The starting design was a 118-residue nanobody that sat against a DUF2493 domain-containing protein from Pseudomonadota, with its CDR2 running along a target strand and its neighbouring surface facing a target helix.

Target sequence: MRLLICAGRHYADSGHCRRVLDAFQRAHPVRVLIHGGNRHLGGEIEEWAREQGIDLVRYPPNWQRHGKSAERLRNHFMLRDSRPDVVIALPGGEDTEELLAQARAAGLQTLSLATPNTTHPL

Starting nanobody: EVQLVESGGGLVQPGRSLTLSCAASGFTFSEYMMGWYRQAPGKQRELVAAIEDRLILYADSVKGRFTISRDNAKNSIYLQMNSLRPEDTALYYCARLGYDGGRDGPVWGQGTQVTVSS

Predicted starting complex, target first:
Amino acid sequence: MRLLICAGRHYADSGHCRRVLDAFQRAHPVRVLIHGGNRHLGGEIEEWAREQGIDLVRYPPNWQRHGKSAERLRNHFMLRDSRPDVVIALPGGEDTEELLAQARAAGLQTLSLATPNTTHPL
Amino acid sequence: EVQLVESGGGLVQPGRSLTLSCAASGFTFSEYMMGWYRQAPGKQRELVAAIEDRLILYADSVKGRFTISRDNAKNSIYLQMNSLRPEDTALYYCARLGYDGGRDGPVWGQGTQVTVSS
């Protein structure tokens, strides 16, 4: 399985990230891990992939070339080039929602986190 | 023998609610990630929701409308489906997905049909 994981720019909970990756790996053996180079979690994601013997693909934004459009253009290219089977979104904001919207438009399965028995919009 | 038995499916109008149940037996229930999958005619089976201890994942298409829950004392998981839409029409499967250690592959129930139609 080719897994894309993303999180908001400020999400830094490496323990939670690792728990998500471990849980998903148990249910669906991952062969390729794809990520956009989140500053806070990039190292944890790469260490986890190395420990599992999983191939890793990173897609950093080109801020110099694209300025404020860099993340949106990276997301579009990343989804087409990496061809993920599933996208998992850790907590984030509009940046995460933009990636999920593109993934859904491309017909990809997207998953988002919630806590057990949480009150969420129905 | 591992068994997963789904129930609670049916025919409902758009905007209504259903609760699916899955009773599990033949394994140490609390050790496994459990999930709901669905398959519409002509489509691949897709994950709807999964639950393990404090970790819950939802398919984005159902987030905010569906709620997965787990009762380890009853060896059961549930799927509360609110604001149902015609595109939610599918055969819904309970699944035992895995546990820490990664030794067992997925186990599937036989499924319960949900049909959302006017």
């Amino acid at each position: 399985m080719r897994l894309l994981i993303c999180a908001g720019r400020h999400y830094a909970d490496s323990g939670h990230c690792r728990r998500v990756l471990d849980a998903f790996q148990r249910a669906h053996p991952v062969r390729v891990l794809i990520h956009g180079g989140n500053r806070h979690l990039g190292g944890e994601i790469e260490e986890w992939a190395r420990e599992q013997g999983i191939d890793l693909v990173r897609y950093p934004p080109n801020w110099q070339r694209h300025g404020k459009s860099a993340e949106r253009l990276r997301n579009h290219f990343m989804l087409r080039d990496s061809r993920p089977d599933v996208v998992i979104a850790l907590p984030g904001g509009e940046d995460t929602e933009e990636l999920l919207a593109q993934a859904r438009a491309a017909g990809l399965q997207t998953l988002s986190l919630a806590t057990p028995n949480t009150t969420h919009p129905l | 023998e591992v068994q997963l038995v789904e129930s609670g499916g049916g025919l409902v109008q758009p905007g209504r609610s259903l609760t699916l149940s899955c009773a599990a037996s033949g394994f140490t229930f609390s050790e496994y990630m459990m999930g709901w999958y669905r398959q519409a005619p002509g489509k691949q089976r897709e994950l709807v929701a999964a639950i393990e201890d404090r970790l819950i994942l939802y398919a984005d298409s159902v987030k905010g409308r569906f709620t997965i829950s787990r009762d380890n004392a009853k060896n059961s998981i549930y799927l509360q489906m609110n604001s149902l839409r015609p595109e939610d029409t599918a055969l819904y499967y309970c699944a035992r997905l895995g546990y820490d250690g990664g030794r067992d592959g997925p186990v599937w129930g036989q499924g319960t049909q949900v049909t959302v139609s006017s």

Every structure and outcome here was computed, and none was measured in a binding experiment. Residues are numbered sequentially along each chain, not by an antibody scheme.

Binder Ile56, Tyr58 and Asp60 made backbone-to-backbone hydrogen bonds with target Ala114, Ser112 and Thr110, respectively, and Asp60 also formed a salt bridge with target Arg104. Binder Leu55 and Leu57 lay against target Leu113, with Leu55 also reaching Val20. Along the helix, binder Met33 rested on Ala23, Leu97 on Ala27, and Glu52 paired with Arg26. From the framework, Tyr37 met target His28, and Leu47 met Gln109 and Leu111. Each mutant was compared with the parent sequence, meaning the best design up to that point.

The mutant combining D53G, R54K, L97V and G101Y was predicted to bind more weakly, and could not be placed confidently on the target. Of the residues replaced, only Leu97 had made a substantial contact, with target Ala27. Binder Asp53 and Arg54 had grazed Pro116, and Gly101 had grazed Arg26. Adding one glycine and removing another may have altered the loops, but no single mutation could be blamed.

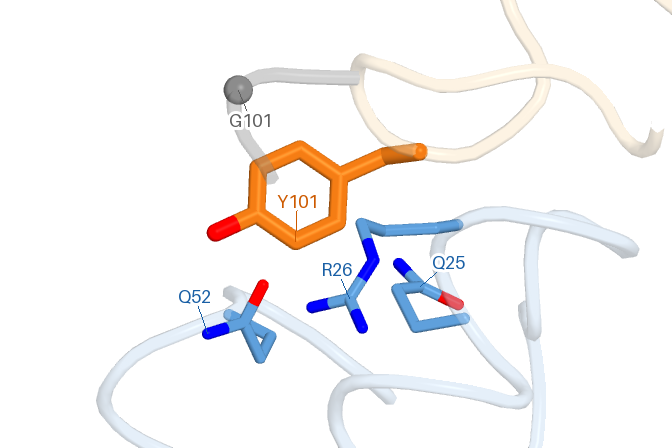
G101Y laid onto the parent pose near target Gln25, Arg26 and Gln52, with the old residue gray, the new one orange and target residues blue. Only one of the repeated predictions is pictured each time, with dashes for its possible hydrogen bonds; the text goes by what most predictions agree on, which may be fewer bonds.

E52R, R54S, I56L and Y58F together also weakened predicted binding and left the pose uncertain. E52R put a positive charge where glutamate had paired with target Arg26, so repulsion was one plausible cause. Binder positions 56 and 58 had bonded to the target through their backbones, which the new residues could in principle still do, though their packing on target Ala114 may have differed.

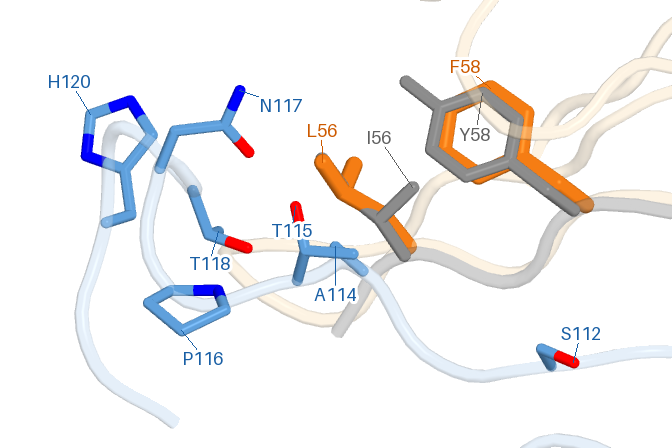
I56L and Y58F beside target Ser112, Ala114 and Pro116.

With P106A alone, the nanobody was predicted to bind more weakly. This CDR3 proline had only brushed target Ala27, too slight a contact to explain why the mutant had no reliable pose. Proline restricts the backbone, so it may have helped to shape the loop.

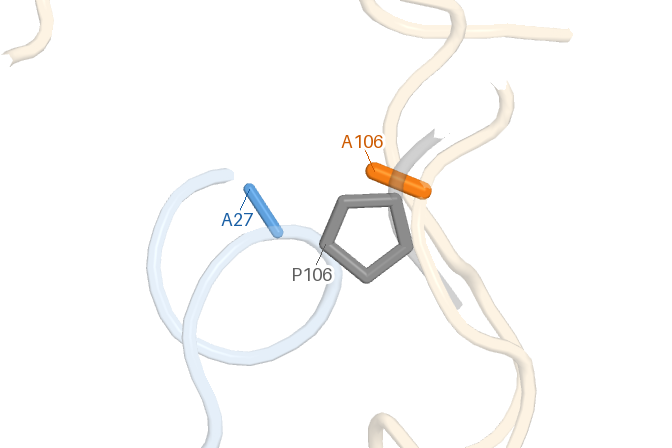
P106A next to target Ala27.

G101R, also in CDR3, was predicted to bind more tightly and became the parent sequence. The glycine had lain at the edge of target Arg26, and the arginine found no consistent partner, so direct contacts did not account for the gain.

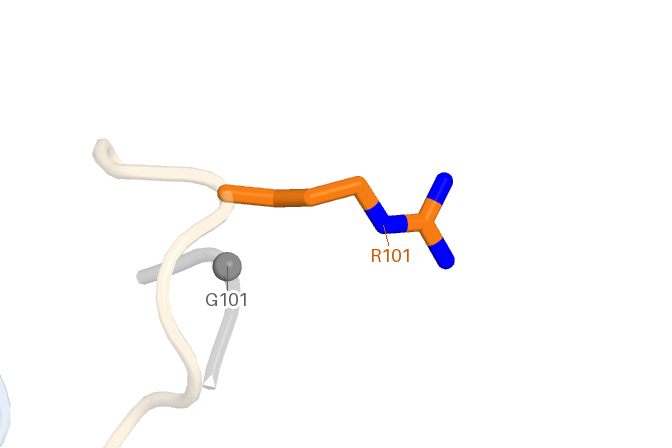
G101R, with no target residue close enough to be drawn.

Combining Q33 in place of methionine (M33Q) with R54E, L55I and Y58K gave tighter predicted binding, and all four mutations were carried forward. Where Met33 had simply rested on target Ala23, glutamine hydrogen-bonded to that residue's backbone. Binder Arg54 had lacked a steady partner, whereas Glu54 formed a salt bridge with target Arg19, a sensible match for a helix displaying arginines. Ile55 kept target Val20 and exchanged Leu113 for Arg19 and Ala23, moving its packing toward the helix. Lys58 retained the backbone bond to target Ser112 but gave up the tyrosine's contact with Ala114.

Elsewhere, binder Leu57 gained hydrophobic contacts with target Phe24 and Ile88, Arg101 gained a hydrogen bond to target Gln52, and Lys63 lost its contacts with target Ser112 and Leu113. A better fit to the helix was a reasonable reading, although the credit belonged to the set as a whole.

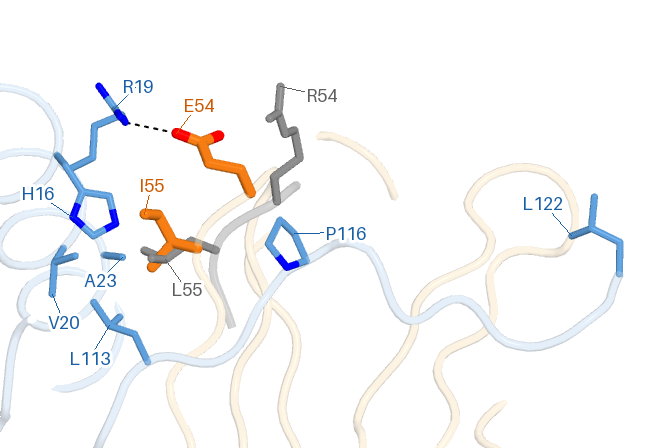
L55I and R54E with target Arg19, Val20, Ala23 and Leu113.

A mutant carrying Q33A, I55F, Y99R and R101T was predicted to bind much more weakly. Alanine lacked the amide that had bonded to target Ala23, and Thr101 made no bond to Gln52. The bulkier Phe55 kept target Arg19 and Val20 but touched Leu113 instead of Ala23, while position 99 still only skimmed Arg26, now with a like charge. Binder Glu52 also lost its salt bridge, and Leu57 lost target Phe24. The mutations seemed jointly to loosen the hold on the helix.

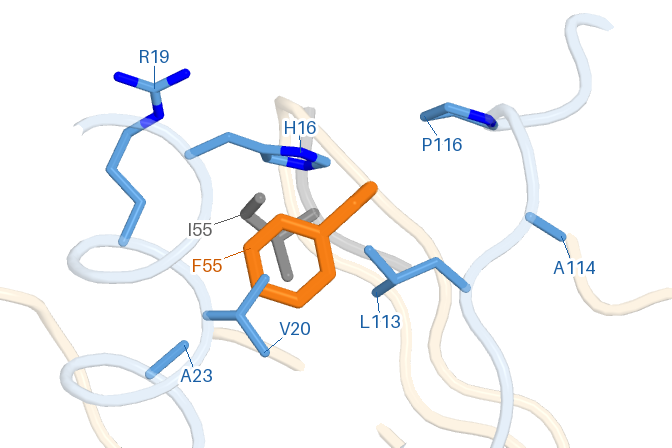
I55F among target Arg19, Val20, Ala23 and Leu113.

E31S left predicted binding essentially unchanged and was not kept. Neither residue at this CDR1 position made steady contact with the target. Binder Leu57 lost target Ile88 and Arg101 lost Gln52, which suggested that neither contact was essential.

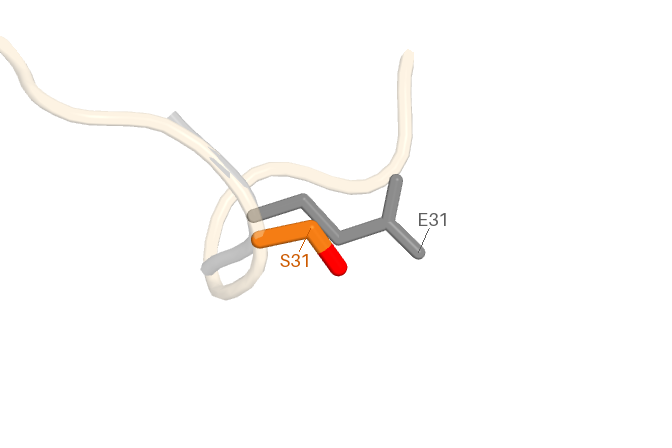
E31S, with no target residue within drawing distance.

Predicted binding was much weaker for the combination of E54I, L57T, A59Y and R101D, and no dependable pose emerged. The mutations removed the acid that had paired with target Arg19, put a small polar side chain where leucine had met Phe24 and Ile88, added bulk beside target Gln109 to Leu111, and reversed the charge at binder position 101. Their effects could not be separated here.

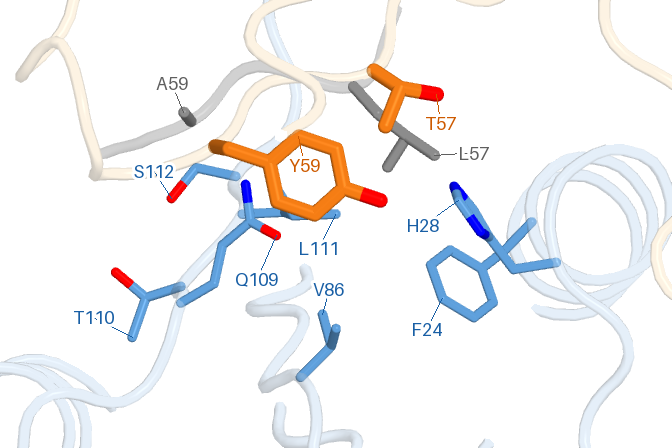
L57T and A59Y laid onto the parent pose, near target Phe24, His28 and Gln109 to Ser112.

The E52W mutant was predicted to bind about as tightly as the parent sequence, which kept its glutamate. Tryptophan replaced the salt bridge to target Arg26 with packing against Ala23 and Arg26. An aromatic ring can lie along an arginine side chain, and that contact apparently made up for the lost charge pair.

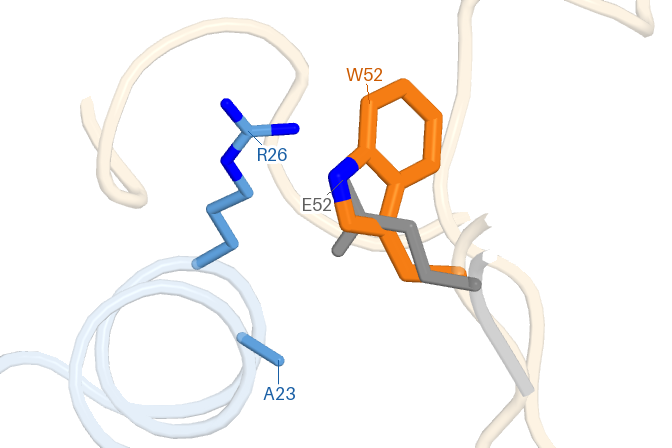
E52W beside target Ala23 and Arg26.

L57Y made predicted binding much weaker. Leucine had fitted against target Phe24 and Ile88, between helix and strand, whereas the tyrosine mutant could not be positioned with confidence. This hydrophobic site probably had little room for a rigid ring tipped with a hydroxyl.

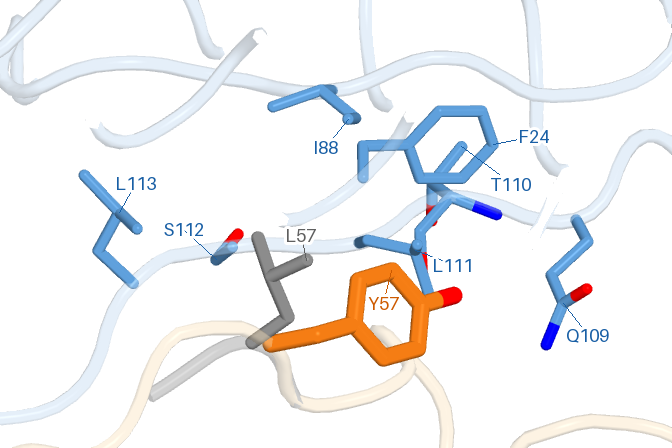
L57Y laid onto the parent pose, near target Phe24, Ile88, Leu111 and Leu113.

On its own, A59Y was predicted to bind much more weakly. Alanine had only lightly touched target Gln109, Thr110 and Leu111, while tyrosine pressed against Gln109 and Leu111 and hydrogen-bonded to His28. However, the pose shifted, separating binder Tyr37 from His28 and binder Leu47 from Leu111. The large ring appeared to win its own contacts by displacing the surrounding interface.

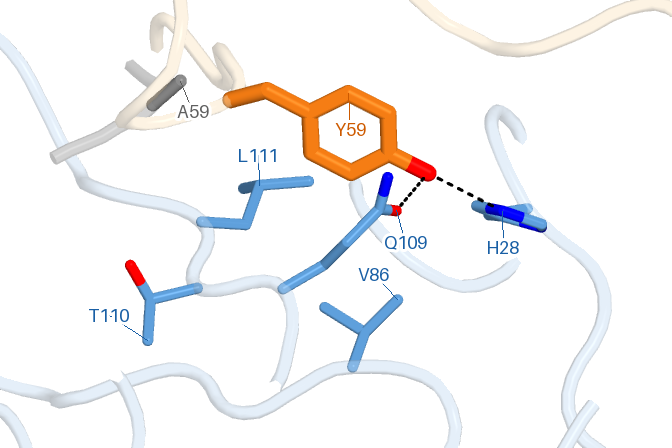
A59Y with target His28, Gln109 and Leu111.

Much weaker binding was also predicted for I55D, which yielded no trustworthy pose. Isoleucine had covered target Arg19, Val20 and Ala23. Although aspartate might have paired with Arg19, the likely cost of burying a charge against valine and alanine seemed to outweigh any such attraction.

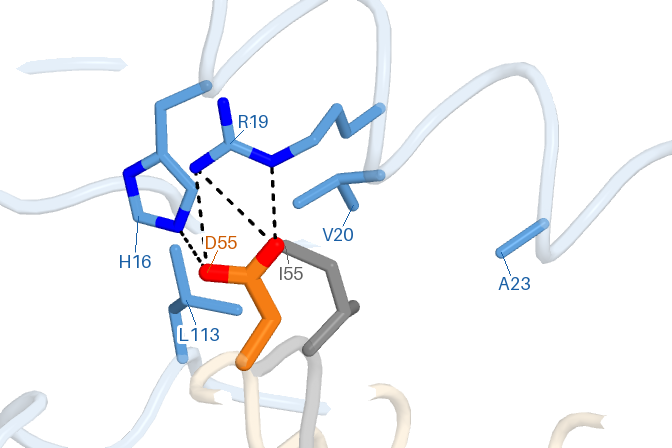
I55D facing target Arg19, Val20 and Ala23.

Together, E52V, I56M, L57T and R101E sharply weakened predicted binding and left the placement unresolved. The original residues had supplied the salt bridge to target Arg26, packing against Ala114 and Pro116, packing against Phe24 and Ile88, and the bond to Gln52, respectively. L57T was a suspect, having now appeared in two poor mutants, but both also put an acid at binder position 101.

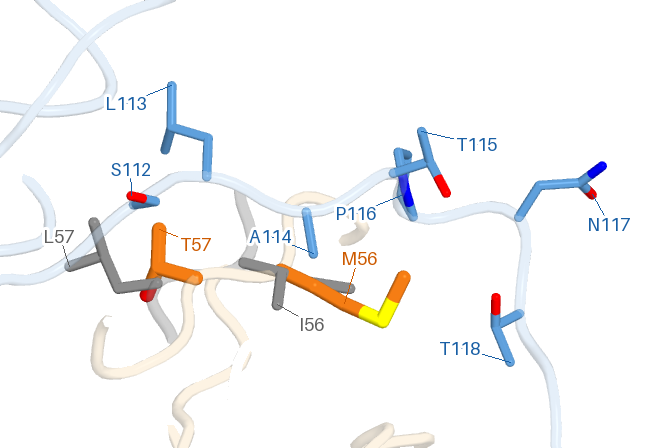
L57T and I56M laid onto the parent pose, near target Leu113, Ala114 and Pro116.

The single mutant L57S was predicted to bind much more weakly, again without a settled pose. Serine was presumably too short and polar to cover target Phe24 and Ile88 as leucine had. Taken with L57Y, this pointed to a site sensitive to both size and hydrophobicity.

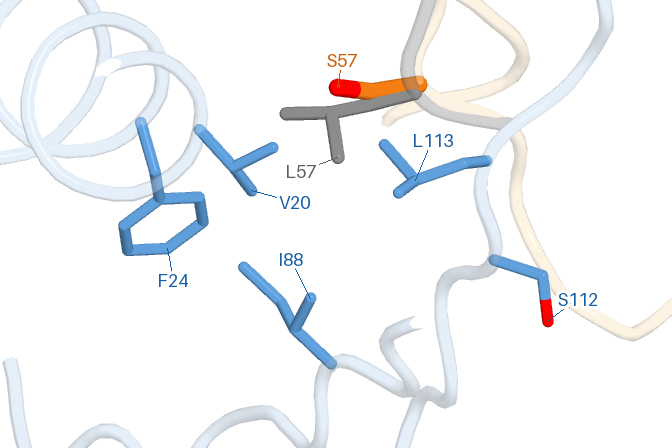
L57S laid onto the parent pose, near target Val20, Phe24 and Ile88.

Q33I led to weaker predicted binding. Isoleucine lay against target Ala23 and Arg26 but could not reproduce glutamine's hydrogen bond to the Ala23 backbone, and binder Leu57 lost contact with Phe24 and Ile88. The polar bond may have helped to seat the nanobody in a way that packing alone did not.

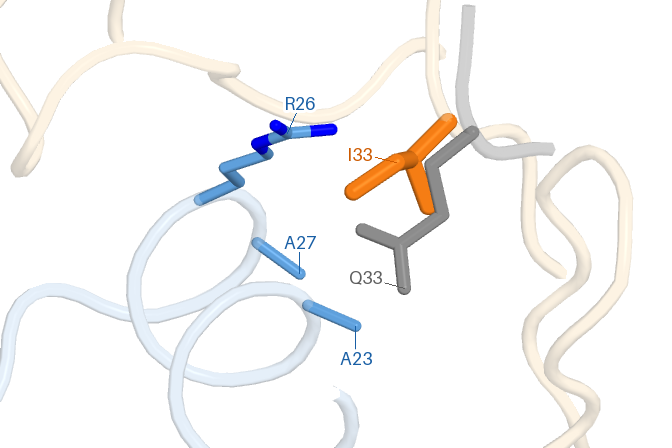
Q33I beside target Ala23, Arg26 and Ala27.

When I55D, K58I, L97V and R101Y were combined, the mutant was predicted to bind much more weakly and had no convincing pose. I55D had already done comparable harm alone and could have been sufficient. Little could therefore be learned about the other positions, where binder Lys58 had bonded to target Ser112, Leu97 had touched Ala27 and Arg101 had reached Gln52.

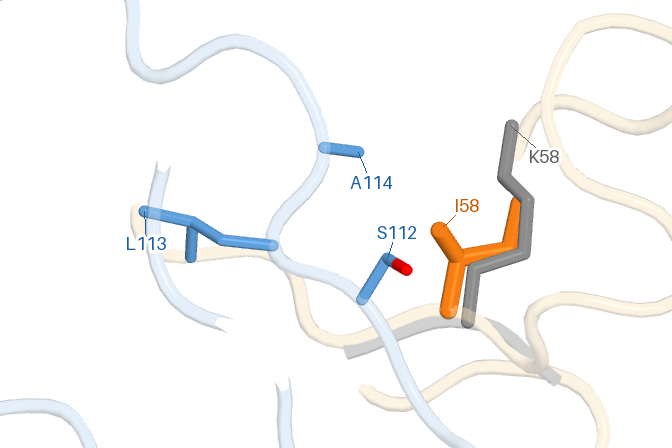
K58I alongside target Ser112, Leu113 and Ala114.

L97G was predicted to bind much more tightly and was adopted into the parent sequence. Leucine had rested on target Ala27, whereas glycine made only glancing contact with Arg26. The new contacts came from its neighbours: binder Gln33 now lay against Arg26 and Ala27, and Tyr37 exchanged its contacts with His28 for a hydrogen bond to the Ala27 backbone. Binder Leu47 lost target Leu111. Removing the side chain probably let the helix settle closer to the nanobody. The His28 and Leu111 contacts had also been lost with A59Y, so their loss alone was unlikely to explain that mutant's decline.

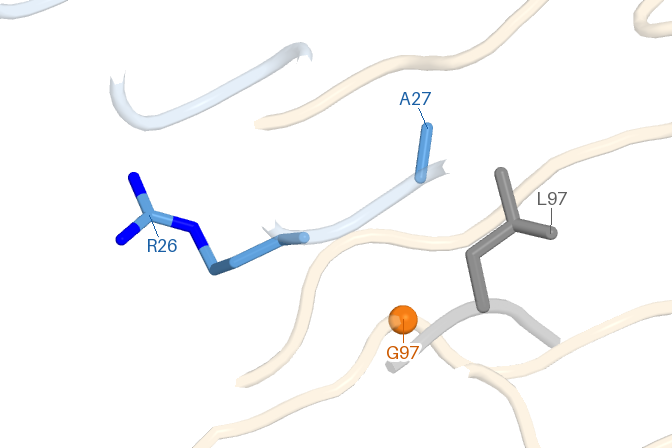
L97G next to target Arg26 and Ala27.

This mutant was the best design overall, predicted to bind much more tightly than the start, with a confidently modelled interface. It carried M33Q, R54E, L55I, Y58K, L97G and G101R.

Final nanobody: EVQLVESGGGLVQPGRSLTLSCAASGFTFSEYQMGWYRQAPGKQRELVAAIEDEIILKADSVKGRFTISRDNAKNSIYLQMNSLRPEDTALYYCARGGYDRGRDGPVWGQGTQVTVSS

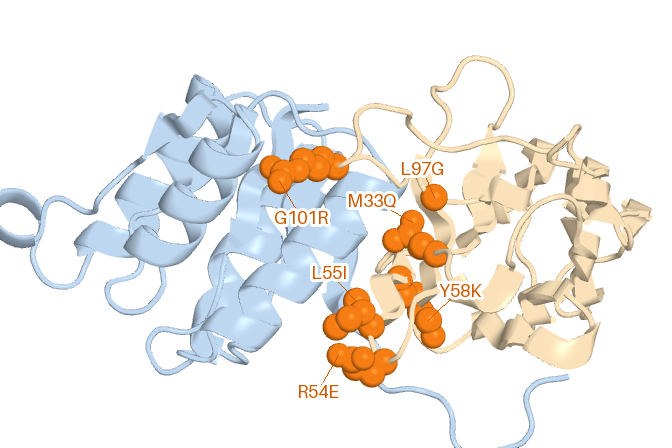
The whole final complex, with the target pale blue, the binder pale orange and the side chains that differ from the start as orange spheres.

The predictions favored a binder that held both the target strand and the helix. On the strand side, binder Ile56, Lys58 and Asp60 kept backbone bonds to Ala114, Ser112 and Thr110, with the acidic Asp60 also pairing with Arg104. Against the helix, they favored aliphatic side chains at binder positions 55 and 57, with isoleucine on Arg19 and Val20 and leucine on Ala23 and Phe24. Glutamine at 33 supplied hydrogen bonds to the Ala23 and Ala27 backbones, and Glu54 complemented Arg19, although it was never tested alone. Either glutamate or tryptophan at 52 suited Arg26. Glycine at 97 appeared to leave room for binder Tyr37 and Leu47 to meet Ala27, and for Gly98 and Arg101 to make backbone hydrogen bonds with Arg26 and Gln25.

The changes to avoid, as modelled, were aspartate at 55, a small polar or large aromatic residue at 57, a bulky ring at 59, a hydrophobic replacement for Gln33, a return to leucine at 97 and alanine in place of Pro106.